The target is a DUF1579 domain-containing protein from Alkalicoccus saliphilus.

Target sequence: MEESLMNSLDSGSAMERLEILEGIWDIEIVFPHPGTEKIHGETAFEWMKGGHFLIQKTKLKDPGAPESLIIIGFDADIALFKMHYFDSRGIDRLYNMTLDKNVWKQWRNNPGFHQRFKGEFNDTLDLIEGVWEKSADKDNWEHDFLLTFRKTSD

Starting binder sequence: MTREEQKEERLYELLREMYRLQRADDAANNKPGNDEISPGGAMMIIQFAWRKVEEAFDAGDPDIDVDALHEQFLEFMAQ

The two are predicted to dock like this:
């Protein structure tokens, strides 16, 4: 069986798993440091025509807070989603991602600065509770912030 | 230009310098995670700077010393 044909079929099946993300979510960010306030915003996931990429746009309500754009696709060569991240600070990043059994994981390993996210869906798929962490060495991790998504009405 | 727009414009000016000062401080202190500011760190800097912009405008004196502001942020984070 041709590996490239199998990879193509796996990619289409993989992208279907992201359907639970589609729509508009209210988001809340909580910092671990006392004296900080919660940040609120909105994330929207929508399909690019053709269904090969999912587009994630985030806006935060606080003045000066970044806006972001993410393009999510599947890399069949390594069997992972790739998230191409851009924000209003001029930062771009490339993250690896999985979404299995309603658990969203996203990570980036850059020497000296590693990031990871884990988000867990509730049973009705309208709440995601997530934690971002950071590490200098991939062995010792600390909280960066909590991120909660609550789906708005479709 | 509205008062709110003036505050936001001041905020963006301060943030460019605040991020530069923070990266320099991280590098000088050889902190884990290199000299990059994490997303959570950046958002806390924004929130802290915005509070100070609001206080300054409410007091009728929008002139903010960015070096002093950054030192205040470092003290806040050390709590």
């Amino acid at each position: 069986m041709e590996e490239s044909l199998m990879n193509s079929l796996d990619s289409g099946s993989a992208m279907e798993r992201l359907e639970i993300l589609e729509g508009i979510w209210d988001i809340e960010i909580v910092f671990p440091h006392p004296g900080t306030e919660k940040i609120h915003g909105e994330t929207a996931f929508e399909w690019m025509k053709g269904g090969h990429f999912l587009i994630q746009k985030t806006k935060l309500k606080d003045p000066g807070a970044p806006e972001s754009l993410i393009i999510i696709g599947f890399d069949a060569d390594i069997a992972l989603f790739k998230m191409h991240y851009f924000d209003s600070r001029g930062i771009d990043r490339l993250y690896n991602m999985t979404l299995d059994k309603n658990v969203w994981k996203q990570w980036r390993n850059n020497p000296g600065f590693h990031q990871r996210f884990k988000g867990e869906f509730n049973d009705t798929l309208d709440l995601i509770e997530g934690v971002w962490e950071k590490s200098a060495d991939k062995d010792n991790w600390e909280h960066d912030f909590l991120l909660t998504f609550r789906k708005t009405s479709d | 230009m509205t008062r709110e727009e003036q505050k936001e414009e001041r905020l963006y000016e301060l943030l460019r310098e605040m991020y530069r000062l923070q990266r320099a401080d991280d590098a000088a202190n050889n902190k884990p995670g290199n000299d990059e500011i994490s997303p959570g760190g950046a958002m806390m800097i924004i929130q802290f700077a915005w509070r100070k912009v609001e206080e300054a405008f409410d007091a009728g004196d929008p002139d903010i010393d960015v070096d002093a502001l950054h030192e205040q942020f470092l003290e806040f984070m050390a709590q």

Nothing here is measured in a lab: every structure and every outcome is a computed prediction.

## Candidate 1: L11M

With L11M, the binder is predicted to grip the target less well. Leu11, in the binder's first helix, rests against target Pro63, whereas methionine only grazes Pro63 and Gly64. Binder Leu15 picks up a contact with target Gly64, but that apparently cannot replace the fit of the branched leucine. The starting sequence remains the working design.

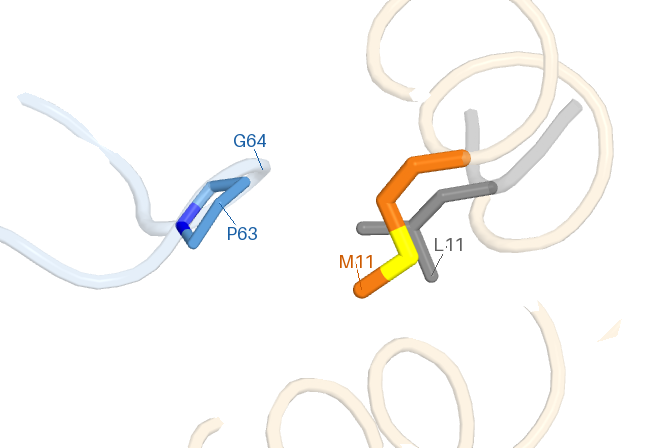
L11M beside target Pro63 and Gly64, with the old side chain in gray, the new one in orange and target residues in blue. Each close-up shows one of several predicted models, with close polar atoms joined by dashes; the text counts only contacts that most of the models share.

## Candidate 2: P32Q

When P32Q is modeled, the complex is stabilized. Pro32, in the binder's loop, only brushes target Ala136, while glutamine settles against target Pro111 and Gly112. Binder Asn30 and Asn34 also gain hydrogen bonds to the backbone of that stretch, although binder Ile46 loses contact with target Ala65. Removing the rigid proline may let the loop mold itself to the target. P32Q joins the working design.

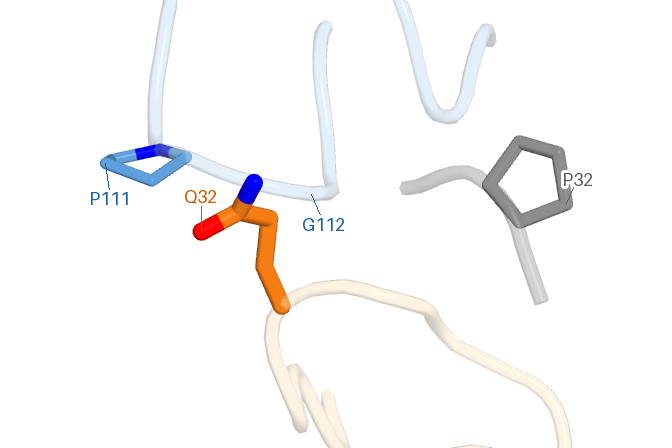
P32Q near target Pro111 and Gly112, with the old binder laid onto the new pose.

## Candidate 3: K31E, P39D and I46A

Set against the working design, the candidate with K31E, P39D and I46A has the advantage in predicted binding. In the binder's second helix, Asp39 keeps proline's contact with target Phe145 and adds salt bridges to target Arg89 and Arg93, despite the nearby negative charge of target Asp87. Binder Ala46 touches target Gly64 as isoleucine did, and loop position 31 has no lasting contact before or after.

Binder Ala42 and Met43 also gain contacts with target Arg89 and Leu60, respectively. The salt bridges are a plausible source of the gain, but the swaps arrive together, so none can claim it alone. All three carry forward.

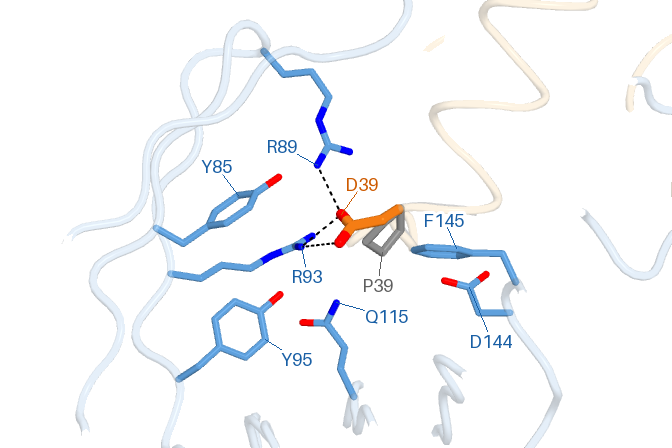
P39D among target residues including Arg89, Arg93 and Phe145.

## Candidate 4: Q32P, D39P and A46I

Carrying Q32P, D39P and A46I, the binder forms a far weaker predicted interaction than the working design. This undoes every accepted swap except K31E. Binder position 32 lets go of target Pro111 and Gly112, position 39 gives up both salt bridges, and position 46 still meets target Gly64. K31E alone evidently cannot sustain the earlier gains, and the reversals are dropped.

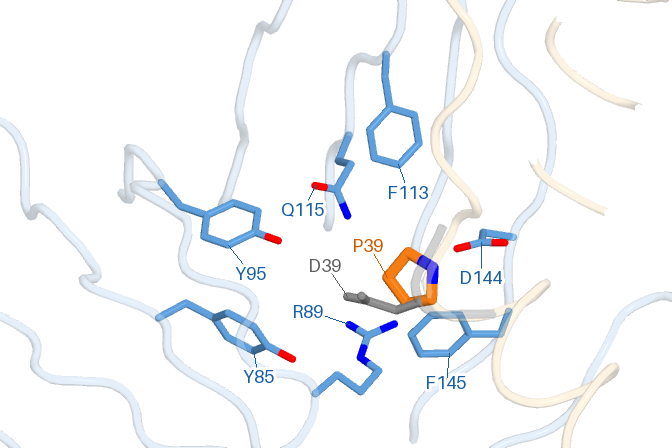
D39P with nearby target residues, including Arg89, Asp144 and Phe145.

## Candidate 5: E36Q

If E36Q is made, binding is expected to be poorer. Glu36 in the binder's loop forms salt bridges with target Arg93 and Arg108, hydrogen bonds to Asn110 and lies against Phe113. Glutamine is almost the same size but neutral, and holds none of these contacts. Binder Asn30 and Gln32 lose contacts too, suggesting that the charge anchors the surrounding loop. Glu36 stays.

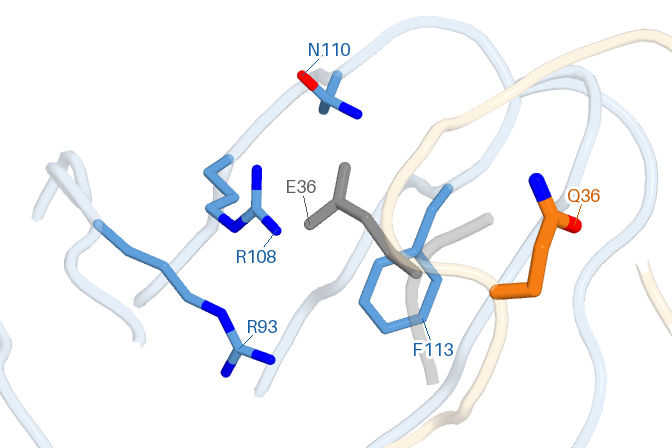
E36Q beside target Arg93, Arg108, Asn110 and Phe113.

## Candidate 6: N30T, D39S and M43V

With N30T, D39S and M43V, the binder's predicted grip is much worse. Thr30 loses the hydrogen bond to target Gly112, and neutral Ser39 cannot form aspartate's salt bridges. In the second helix, Met43 spans a hydrophobic target patch of Ile29, Phe31, Ile39, Leu60 and Phe145, while the shorter valine misses Ile29 and Phe145. Any of these losses could contribute, and no swap is kept.

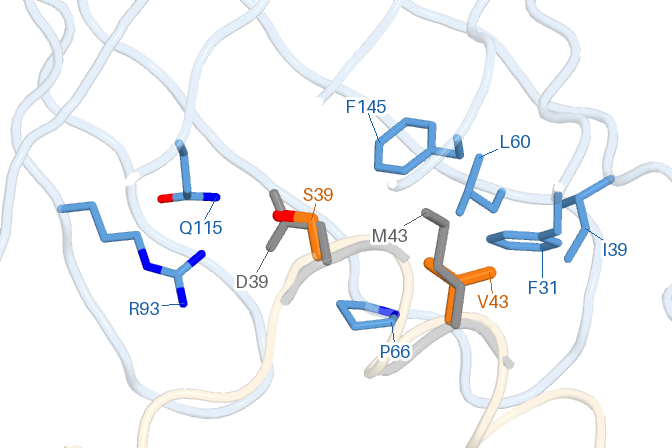
M43V and D39S with target residues including Phe31, Ile39, Leu60, Arg93 and Phe145.

## Candidate 7: L11N, S38D and R51H

When L11N, S38D and R51H are modeled, the complex is destabilized. Binder Ser38, in the loop, hydrogen bonds to target Asp144. Aspartate there gains a salt bridge with target Lys134 but sits close to Asp144, where like charges probably repel.

In the second helix, His51 loses arginine's salt bridge to target Glu37 and its hydrogen bond to the Gly35 backbone, while binder Asn11 only skims target Pro63. The blame cannot be divided among the three, and the working design stands.

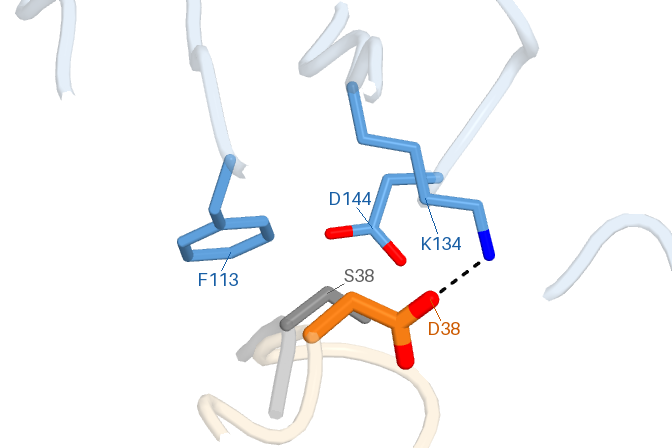
S38D next to target Phe113, Lys134 and Asp144.

## Candidate 8: F76M

F76M against the working design is a tie in predicted binding. Phe76, in the binder's third helix, lies on target His33, Gly35 and Thr36. Methionine hardly reaches His33, and the backbone hydrogen bonds from binder positions 76 and 77 to that histidine disappear. These contacts seem to contribute little. The swap is not adopted.

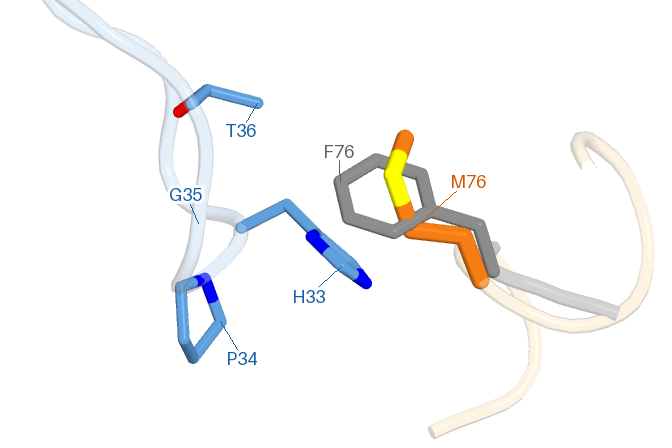
F76M alongside target His33, Pro34, Gly35 and Thr36.

## Candidate 9: I37L

Carrying I37L, the binder forms a predicted interaction that roughly matches the working design's. This loop residue hydrogen bonds to target Arg93 through its backbone, and leucine preserves that bond, which probably explains the tolerance. Ile37 stays.

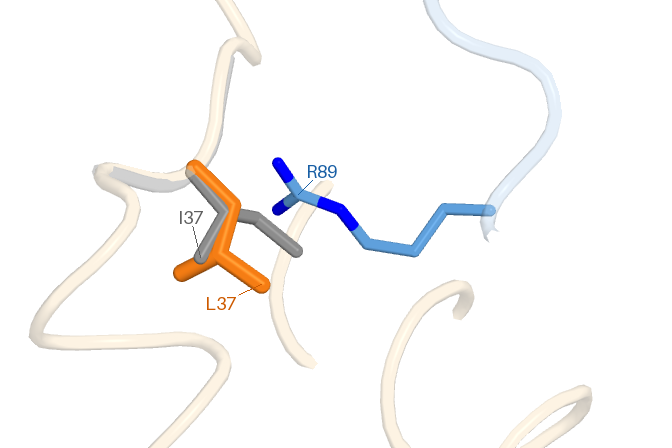
I37L near target Arg89.

## Candidate 10: H70F

If H70F is made, binding is expected to be comparable. Neither histidine nor phenylalanine at this third-helix position makes lasting contact with the target. A hydrogen bond appears between binder Ser38 and target Lys134 without evident benefit, and His70 is retained.

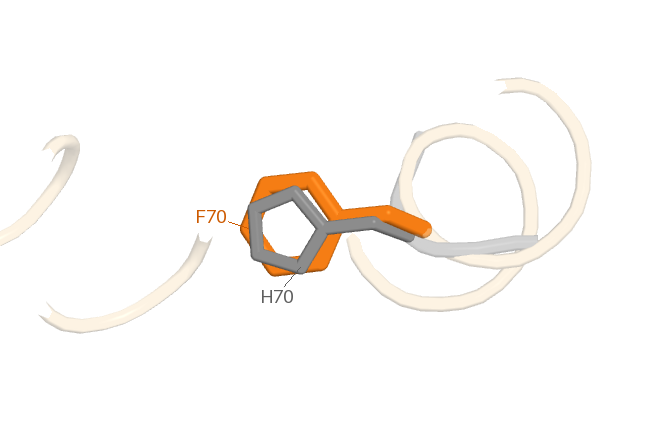
H70F, with no target residue close enough to be drawn.

## Candidate 11: N30A, M44L and R51Y

With N30A, M44L and R51Y, the binder is predicted to hold the target less firmly. In the second helix, Leu44 keeps methionine's contacts with target Phe31 and Thr36. Ala30, however, has no amide to bond with the backbone of target Gly112. Tyr51 trades the salt bridge with target Glu37 for a hydrogen bond and loses the link to Gly35. The polar losses are the likelier cause, though no swap is isolated. All three are set aside.

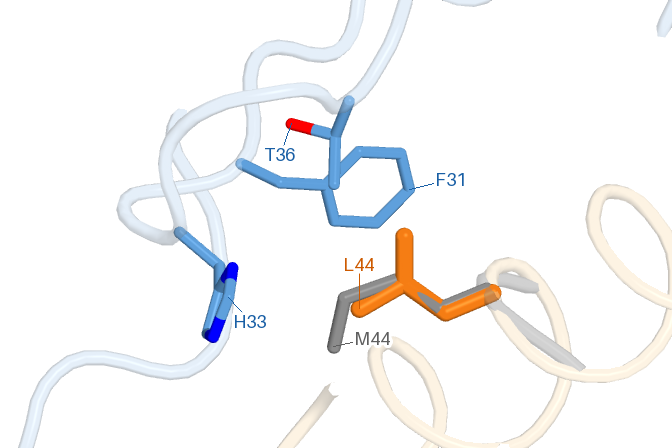
M44L beside target Phe31, His33 and Thr36.

## Candidate 12: N34Q, E36R and I37S

When N34Q, E36R and I37S are modeled, the complex is strongly destabilized. Arg36 brings a positive charge to the site where glutamate paired with target Arg93 and Arg108, so repulsion is plausible. Gln34 loses asparagine's hold on target Pro111 through Phe113, and Ser37 loses the backbone bond to target Arg93. Binder Asn30 and Gln32 also release target Gly112, leaving much of the loop disengaged. The working design is unchanged.

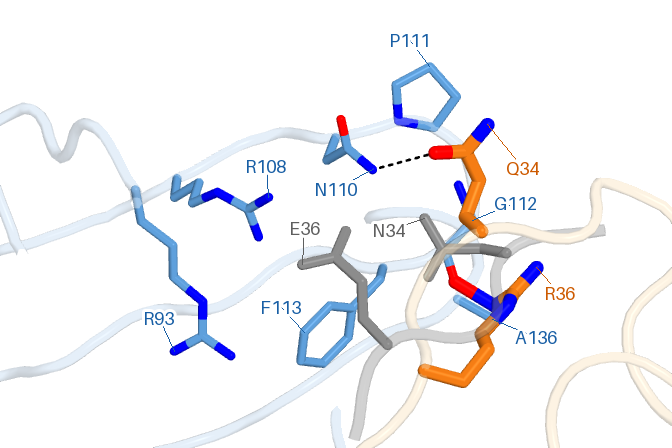
E36R and N34Q with target residues including Arg93, Arg108, Pro111 and Phe113.

## Candidate 13: G40R, M43Q and F76Y

Against a candidate with G40R, M43Q and F76Y, the working design has a large advantage in predicted binding. The candidate cannot be placed reliably on the target, so only the old contacts offer clues. Binder Gly40, in the second helix, makes a backbone hydrogen bond to target Asp144, and arginine may not fit there. Gln43 would put a polar amide into the target's hydrophobic patch. Tyr76 seems a less likely cause, given the tolerance of F76M. None is kept.

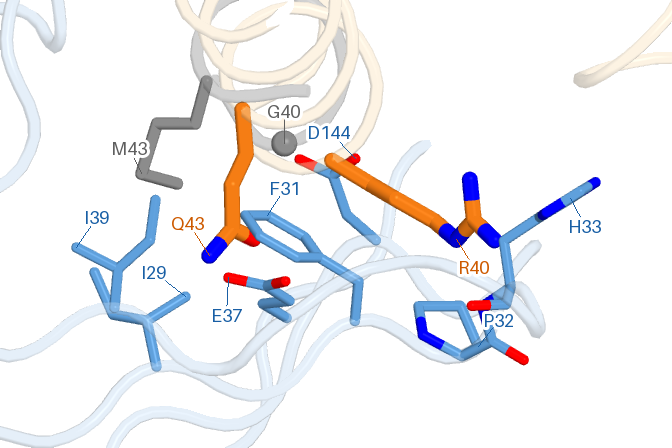
M43Q and G40R laid onto the earlier design's pose, near target residues including Ile29, Phe31, Ile39 and Asp144.

## Candidate 14: N34S

Carrying N34S, the binder forms a predicted interaction on a par with the working design's. Serine still touches target Gly112 but gives up the hydrogen bond to Pro111 and the contact with Phe113. Those two appear dispensable while the rest of the loop holds. Asn34 remains.

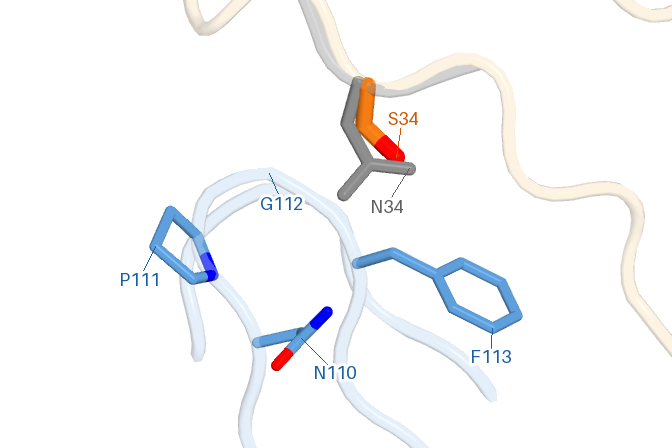
N34S beside target Asn110, Pro111, Gly112 and Phe113.

## Candidate 15: L11I, Y12Q and I37R

If L11I, Y12Q and I37R are made, binding is expected to be far poorer. In the first helix, Ile11 and Gln12 retain only glancing contact where leucine and tyrosine sat against target Pro63 and Gly64. Arg37 loses the backbone bond to target Arg93, perhaps because a positive side chain is unwelcome near the target's arginines. Binder Ser38 and Asp39 gain hydrogen bonds, but these apparently cannot offset the losses at both sites. The swaps are discarded.

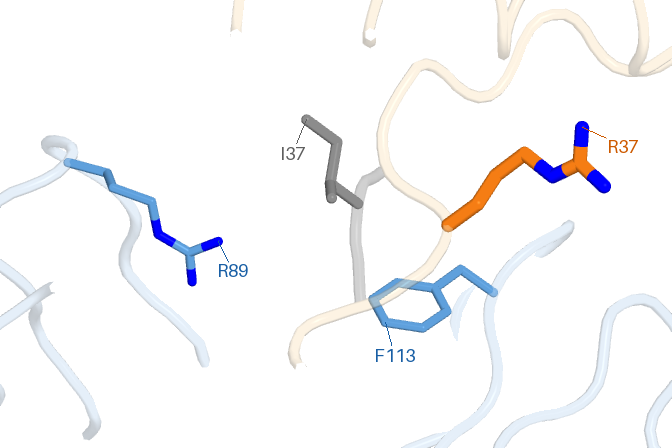
I37R near target Arg89 and Phe113.

## Candidate 16: A42S

With A42S, the binder's predicted grip is about the same. Serine at this second-helix position keeps alanine's contact with target Arg89 and adds a hydrogen bond to it, while binder Ile37 loses its backbone bond to target Arg93. The two changes may cancel, or both may be minor. Ala42 stays.

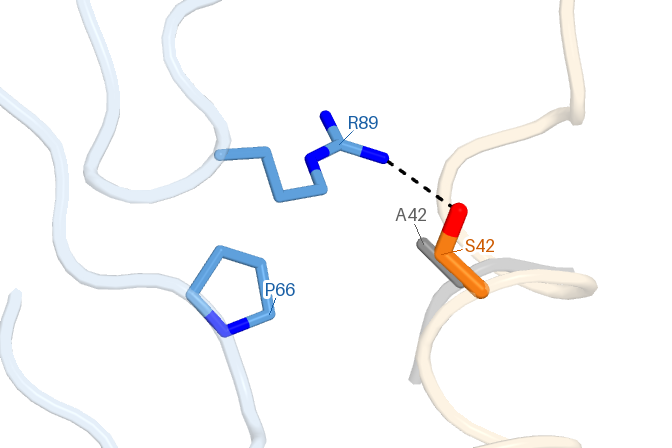
A42S beside target Pro66 and Arg89.

## Candidate 17: A46S

When A46S is modeled, the complex is essentially unaffected. Serine sits against target Gly64 as alanine does, and its hydroxyl finds no new partner on the target, so it probably has little to add. Ala46 is retained.

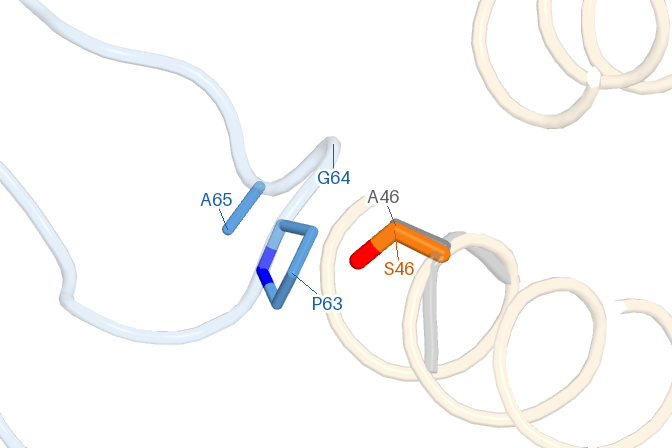
A46S next to target Pro63, Gly64 and Ala65.

## Candidate 18: F76N

F76N and the working design come out about even in predicted binding. Asparagine keeps none of phenylalanine's target contacts, and binder Met77 loses its backbone bond to target His33, which binder Met44 now touches. Together with F76M, this suggests that the aromatic ring is not needed. The swap is not carried forward.

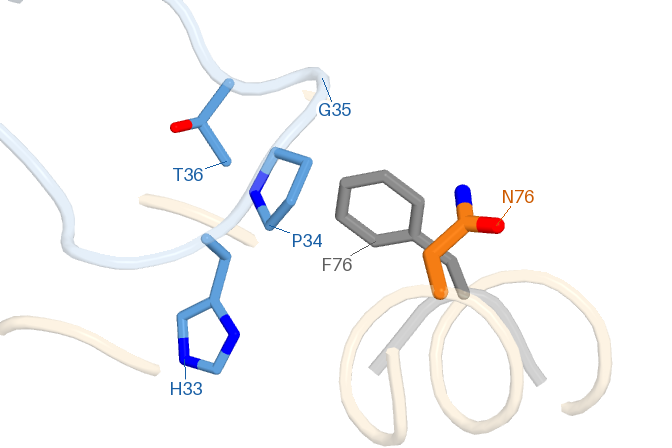
F76N alongside target His33, Pro34, Gly35 and Thr36.

## What this target wants from a binder

The best design is candidate 3, which carries K31E, P32Q, P39D and I46A. It is predicted to bind far better than the starting binder, and its interface is modeled with confidence.

Final binder sequence: MTREEQKEERLYELLREMYRLQRADDAANNEQGNDEISDGGAMMIAQFAWRKVEEAFDAGDPDIDVDALHEQFLEFMAQ

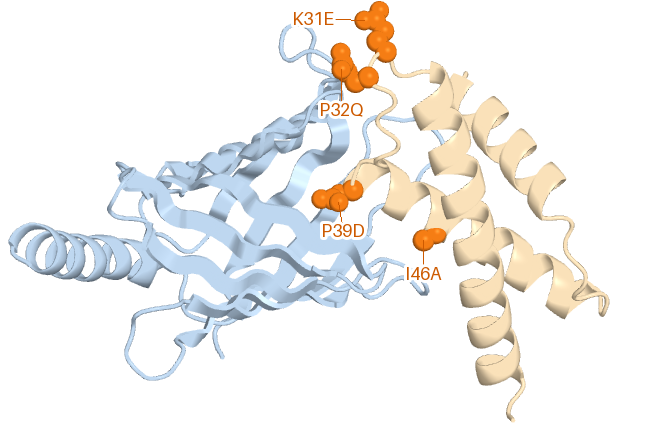
The final complex, with the target in pale blue, the binder in pale orange and the side chains that differ from the start as orange spheres.

The predictions favor acidic side chains facing the target's Arg89, Arg93 and Arg108. Binder Glu36 is the clearest case, since even its neutral counterpart does worse, and Asp39 has support from combined swaps. They also favor a loop that lies along target Pro111 and Gly112, with glutamine rather than proline at binder position 32 and probably asparagine at 30.

Combined swaps suggest, less directly, keeping the binder's long, hydrophobic Met43 in the patch around target Phe31, its small Ser38 and Gly40 beside target Asp144, and its Arg51 paired with target Glu37. Against target Pro63, binder Leu11 is preferred to methionine, and its neighbor Tyr12 may be worth preserving too.

The modeled results argue against positive charge at binder positions 36 and 37, an acid next to target Asp144, and short or polar replacements for Met43, though each appears only alongside other swaps. There is room for serine at binder position 34, 42 or 46, leucine at 37, phenylalanine at 70, and methionine or asparagine at 76, each of which, taken singly, leaves predicted binding about the same.